# Fitting a nanobody to a Bacteroidota M15A peptidase

The surface this nanobody covers spans strands, loops and part of a helix, mixing hydrophobic side chains with charges and exposed backbone. It belongs to a Peptidase M15A C-terminal domain-containing protein from Bacteroidota.

Target: MGFDEQFAPSQDVINNLRLLCENVLQPLRESLGRGVFVNSGYRAPRTNEAVGGSRTSQHLTGQAADIEVGHLTIEQLYQRIKNSGLPFDQLIQEFDQWVHVSYTAAGGRKQCLRAVRENGKVKYIPD

Starting nanobody: QVQLVESGGALVQPGGSLRLSCAASGFTSGISSMRWYRQAPGKEREWVAGININNGYTSYEDSVKGRFTISRDDARNTVYLQMNSLKPEDTAVYYCAKKVIYGGGYAETYWGQGTQVTVSS

Numbering is sequential along each chain, not by an antibody scheme. The binder's CDR1 and CDR2 loops lie around target Phe37 and Asn39, while CDR3 reaches target Val51, Trp98 and Arg117. All structures and outcomes here are computed predictions about the interface, not measurements.

## Ser33→Thr + Gly105→Leu + Tyr106→Arg

Binder Ser33 rests on target Phe37, while Gly105 and Tyr106 contact target Arg117. What happens with threonine, leucine and arginine in their places?

Result: Predicted affinity rises, making this the running best. Thr33 adds target Asn39, Arg106 stays against target Arg117, and Leu105 meets target Val51, whose backbone now hydrogen-bonds to binder residues 104 and 105. This variant alone cannot apportion the credit.

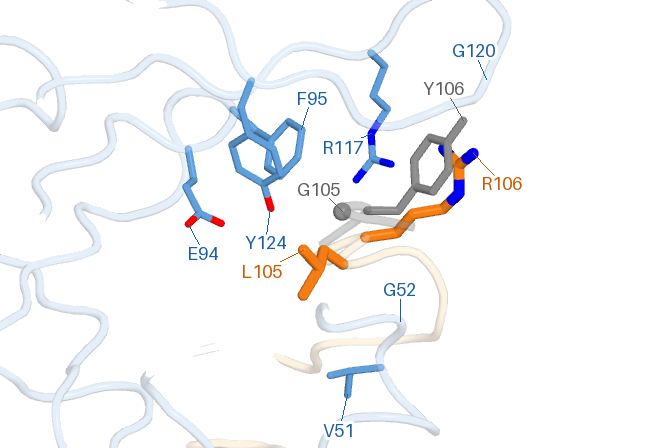
Gly105→Leu + Tyr106→Arg near target Val51 and Arg117, with old side chains gray, new ones orange and target residues blue. These views use one predicted model apiece and draw its polar contacts as dashes; the text counts only contacts that most of the models share.

## Gly103→Ser + Leu105→Gly + Arg106→Gly

Binder Gly103 skims target Ala50 and Val51, Leu105 contacts target Val51, and Arg106 leans on target Arg117. How do a serine and two glycines compare?

Result: Predicted affinity falls sharply, and no reliable pose emerges. Losing two large side chains may leave CDR3 too flexible and poorly anchored.

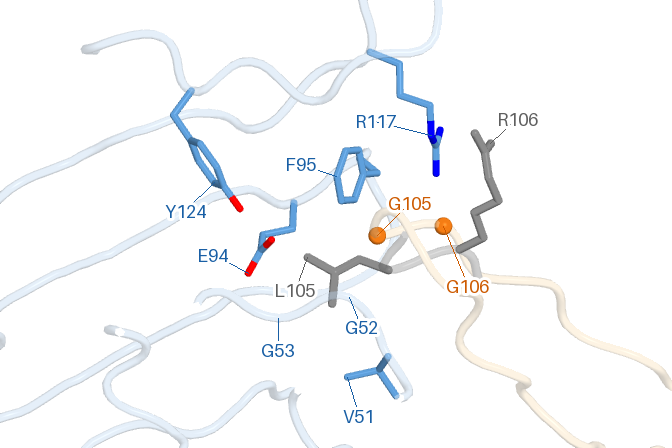
Leu105→Gly + Arg106→Gly near target Val51 and Arg117.

## Gly104→Asp

The backbone of binder Gly104 hydrogen-bonds to target Val51 and Arg117. What does aspartate's negative charge do here?

Result: Predicted affinity holds about steady, so glycine stays. Both bonds persist, and the side chain finds no partner.

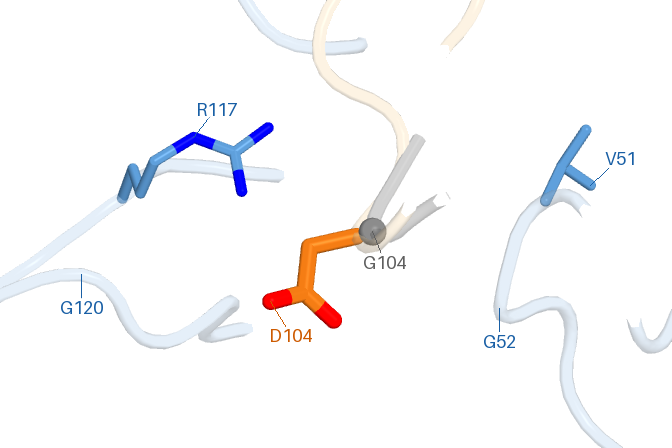
Gly104→Asp beside target Val51 and Arg117.

## Leu105→Gly

Binder Leu105 holds target Val51 through packing and a backbone hydrogen bond. What if it alone reverts to glycine?

Result: The reversion is predicted to weaken binding. Gly105 only grazes target Phe95, Trp98 and Arg117, and binder Ile31, Thr33 and Ile101 also lose contacts. Leucine probably helps seat the wider interface.

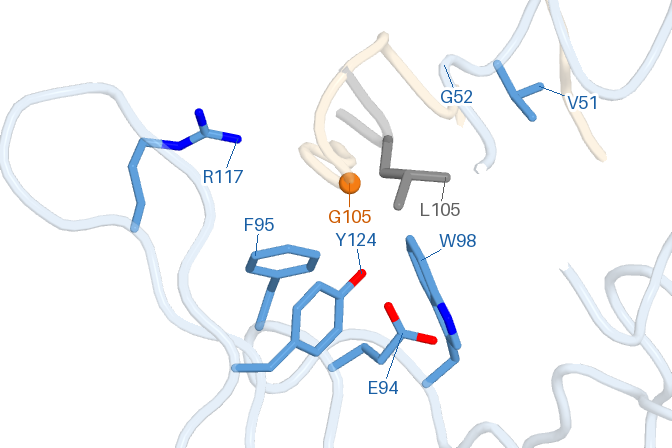
Leu105→Gly among target Val51, Phe95 and Trp98.

## Gly103→Arg

Binder Gly103 hardly reaches target Ala50 and Val51. Does a long arginine make a difference?

Result: Predicted affinity is essentially unchanged, and the mutation is dropped. Arg103 bonds to the backbone of target Glu49 and touches target Gly52, gains perhaps offset by the cost of ordering a flexible side chain.

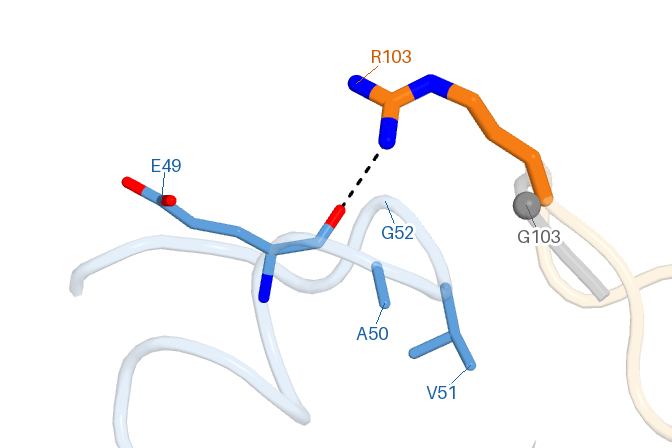
Gly103→Arg near target Glu49 and Gly52.

## Gly50→Trp + Ile101→Phe + Leu105→Ile

Binder Gly50 brushes target Phe37, Ile101 sits against target Val51 and Trp98, and Leu105 shares that valine. How do two aromatic rings and an isoleucine fare?

Result: Predicted affinity falls, and the pose changes. Trp50 covers target Phe37 and Glu68 through Gly70, but Phe101 moves to target Asn39 and Ile105 loses target Val51. Leaving the valine may outweigh the new packing.

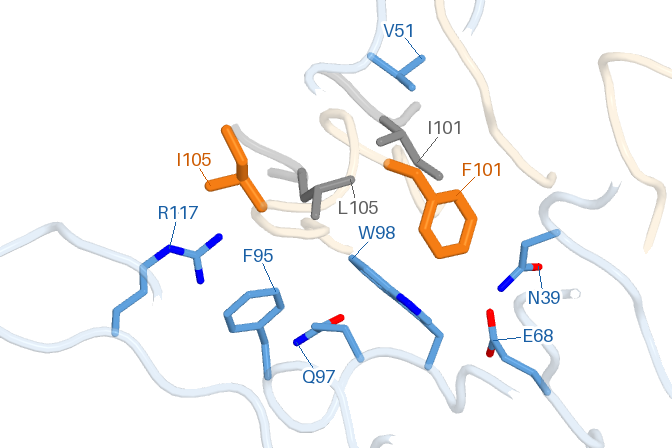
Ile101→Phe + Leu105→Ile with target Asn39, Val51 and Trp98.

## Asn52→Arg + Gly104→Gln + Leu105→Glu

Binder Asn52 bonds to the backbone of target Asn39, and Gly104 and Leu105 to that of target Val51. What follows from placing long polar side chains at all three?

Result: The variant is predicted to weaken binding greatly and cannot be placed with confidence. Crowding at position 52 or charge at 105 could be responsible.

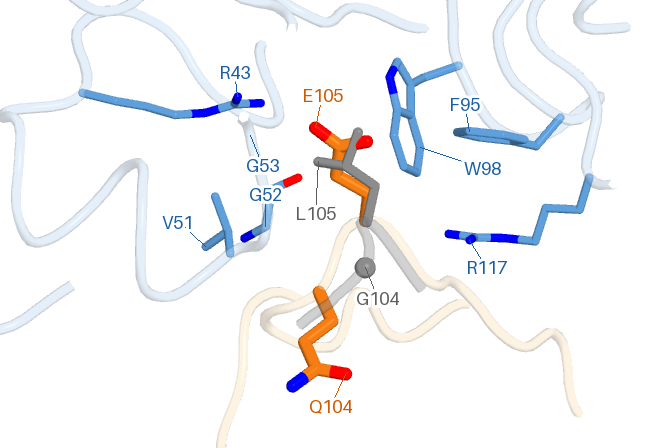
Gly104→Gln + Leu105→Glu near target Val51 and Arg117.

## Ala107→Gln

Binder Ala107 nestles against target Gln97 and Trp98. How does the longer, polar glutamine suit this spot?

Result: Predicted affinity drops steeply, with no trustworthy pose to inspect. The space likely fits a methyl group and little more.

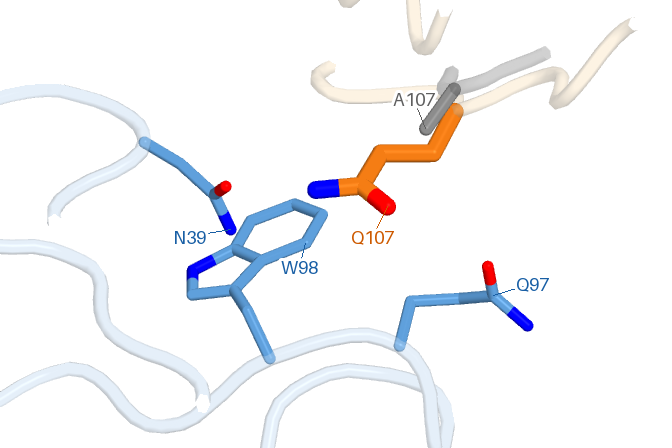
Ala107→Gln beside target Gln97 and Trp98.

## Leu105→Asn

Binder Leu105 lies against target Val51. What about asparagine, similar in size but polar?

Result: Predicted affinity falls. Asn105 contacts target Phe95 instead, and the backbone bonds to target Val51 vanish. A hydrophobic side chain seems to help hold the loop in register.

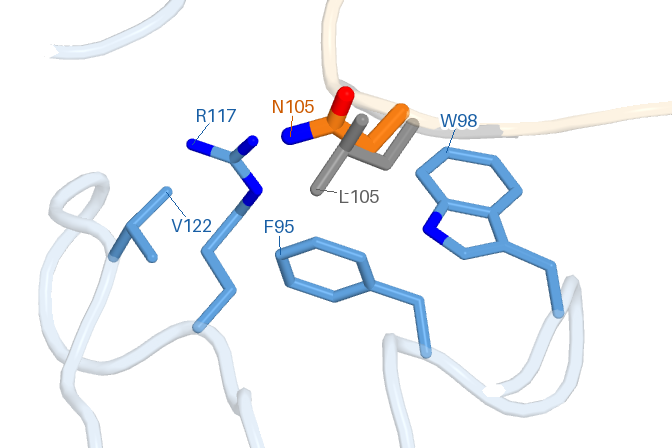
Leu105→Asn near target Phe95 and Trp98, with the old binder overlaid on the new pose.

## Leu105→Trp

Binder Leu105 offers target Val51 a medium-sized hydrophobic group. How does the much larger tryptophan compare?

Result: It is predicted to weaken binding. Trp105 spreads across target Arg43, Val51 through Gly53, Phe95 and Trp98, yet loses the backbone bond to the valine. Fit apparently matters more than coverage.

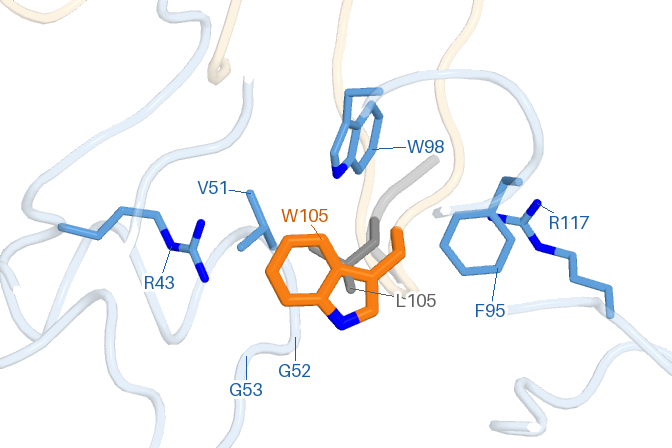
Leu105→Trp among target Arg43, Val51, Phe95 and Trp98.

## Thr33→Ser

Binder Thr33 touches target Phe37 and Asn39. Does reverting to serine, one methyl group smaller, matter?

Result: Predicted affinity falls. Ser33 keeps target Phe37 but loses target Asn39, suggesting that the methyl fills a useful gap.

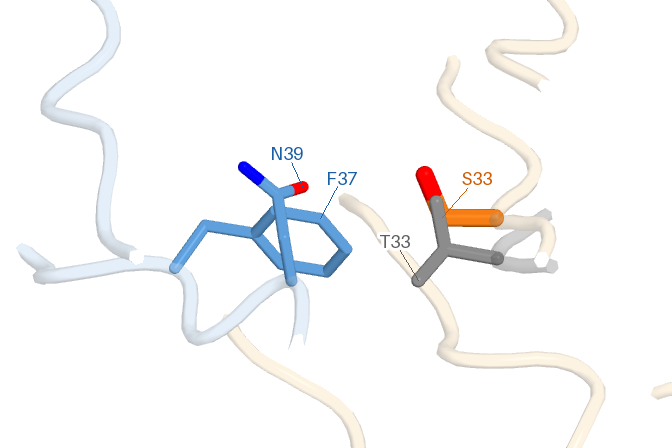
Thr33→Ser beside target Phe37 and Asn39.

## Arg106→Glu

Binder Arg106 lies against target Arg117, positive beside positive. What does glutamate's opposite charge bring?

Result: The swap is predicted to weaken binding. Glu106 keeps the packing and gains a salt bridge with target Arg117, so the contacts do not explain the loss.

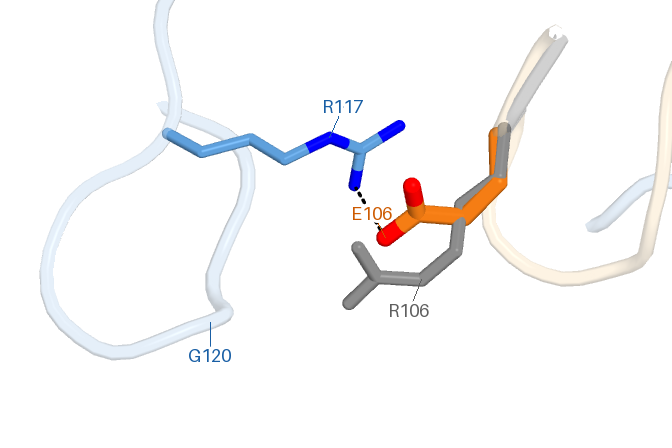
Arg106→Glu beside target Arg117.

## Asn55→Glu

Binder Asn55 makes only glancing contact with target Phe7. What happens with the longer, charged glutamate?

Result: Predicted affinity rises, and Glu55 joins the running best. It hydrogen-bonds to target Ser40 and the backbone of target Gly41, while binder Tyr57 gains target Gly41 and Tyr42. Engaging this stretch plausibly outweighs a lost bond between binder Arg35 and target Asn39.

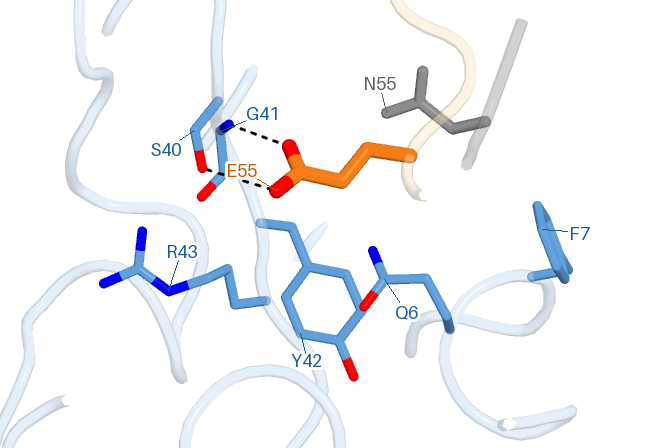
Asn55→Glu near target Ser40, Gly41 and Tyr42.

## Ile101→Val + Gly103→Ser + Arg106→Tyr

Binder Ile101 contacts target Val51 and Trp98, Gly103 skims target Ala50 and Val51, and Arg106 meets target Arg117. How do valine, serine and tyrosine perform?

Result: Predicted affinity scarcely moves, so the running best stands. Val101 and Ser103 keep the old contacts, and Tyr106 adds a hydrogen bond to target Arg117. Arginine therefore seems dispensable at 106.

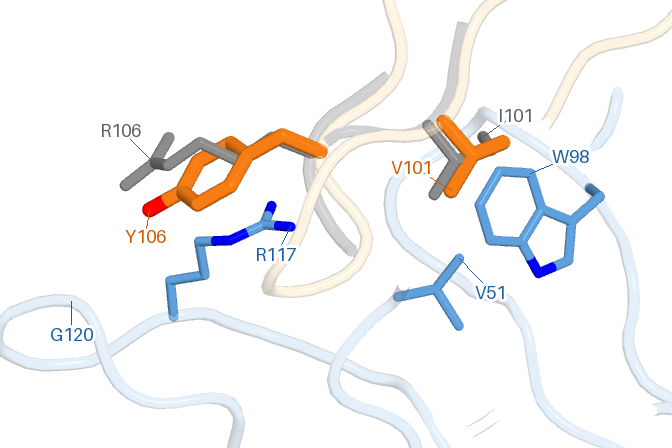
Ile101→Val + Arg106→Tyr with target Val51, Trp98 and Arg117.

## Ser29→Asp + Gly30→Ile + Ile31→Leu

Binder Ser29 and Gly30 have no lasting contacts, while Ile31 touches target Val51. What comes of rewriting them as aspartate, isoleucine and leucine?

Result: The variant is predicted to strengthen binding and becomes the running best. Ile30 covers target Ala50 and Val51, Leu31 meets target Thr47 and Val51, and Asp29 grazes target Met1. Better burial of the helix is a likely reason, although binder Arg35 also regains its bond to target Asn39. Binder Glu55 loses target Ser40.

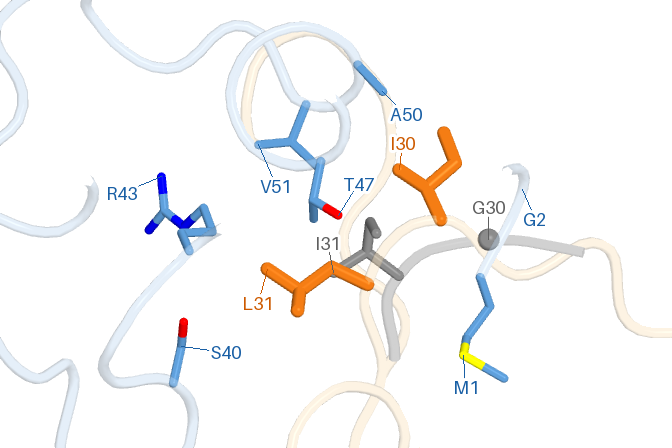
Gly30→Ile + Ile31→Leu near target Thr47, Ala50 and Val51.

## Gly50→Ser + Leu105→Ile + Arg106→Lys

Binder Gly50 brushes target Phe37, Leu105 now contacts target Val51 and Phe95, and Arg106 rests on target Arg117. What do three conservative swaps, to serine, isoleucine and lysine, add up to?

Result: Predicted affinity falls a long way, leaving no dependable pose. Isoleucine branches nearer the backbone and might distort CDR3, but its effect is not isolated.

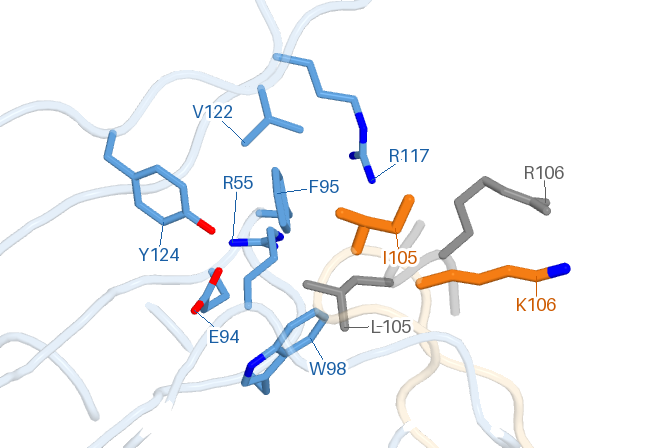
Leu105→Ile + Arg106→Lys near target Phe95 and Arg117.

## Thr33→Met + Ser59→Met + Leu105→Asp

Binder Thr33 and Ser59 touch target Phe37, the serine also bonding to the backbone of target Val36 and Val38. Leu105 meets target Val51 and Phe95. How do two methionines and an aspartate fare?

Result: They are predicted to weaken binding severely, and the pose is uncertain. The methionines may crowd the target strand, while aspartate may put charge against a hydrophobic patch.

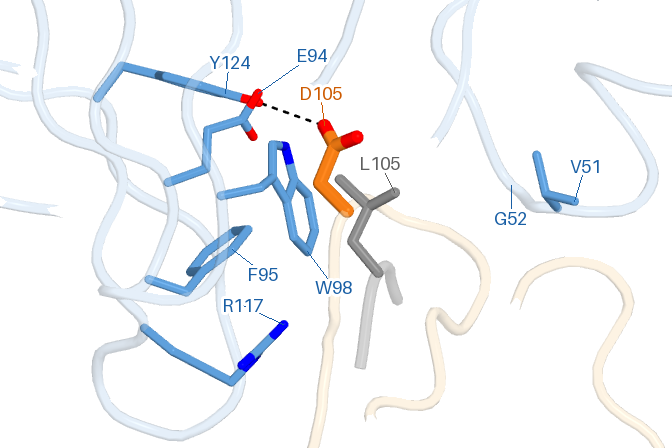
Leu105→Asp among target Val51, Phe95 and Trp98.

## The final design

The overall best carries Ser29→Asp + Gly30→Ile + Ile31→Leu + Ser33→Thr + Asn55→Glu + Gly105→Leu + Tyr106→Arg. Its predicted affinity is far above the starting nanobody's, with moderate confidence in the modelled interface.

Final nanobody: QVQLVESGGALVQPGGSLRLSCAASGFTDILSTMRWYRQAPGKEREWVAGININEGYTSYEDSVKGRFTISRDDARNTVYLQMNSLKPEDTAVYYCAKKVIYGGLRAETYWGQGTQVTVSS

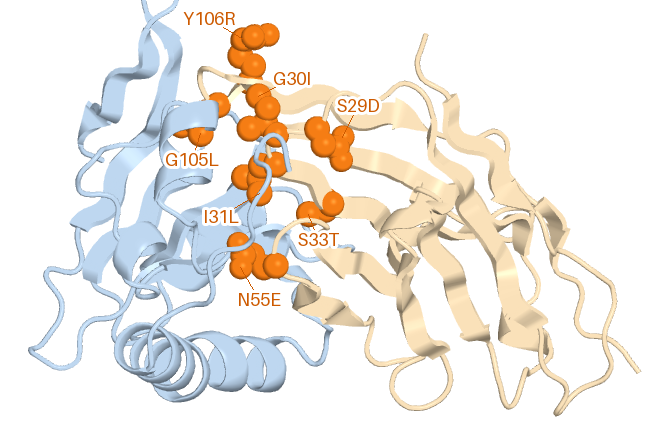
The final complex, with the target pale blue, the binder pale orange and mutated side chains as orange spheres.

## What this target wants

The predictions favor aliphatic side chains around target Val51, supplied by binder positions 30, 31, 101 and 105. Leucine is the best residue tried at 105, where it combines packing with backbone hydrogen bonds. They also favor threonine at 33, against target Phe37 and Asn39, glutamate at 55, near target Tyr42, and a small alanine at 107. Salt bridges from binder Arg35 and Lys99 to target Glu68, and from binder Asp62 to target Arg29, appear in both starting and final designs but go untested.

Positions 103 and 104 tolerate some substitution without predicted gain. The predictions argue against glycine, asparagine or tryptophan at 105, glutamine at 107, and glutamate at 106, despite its salt bridge.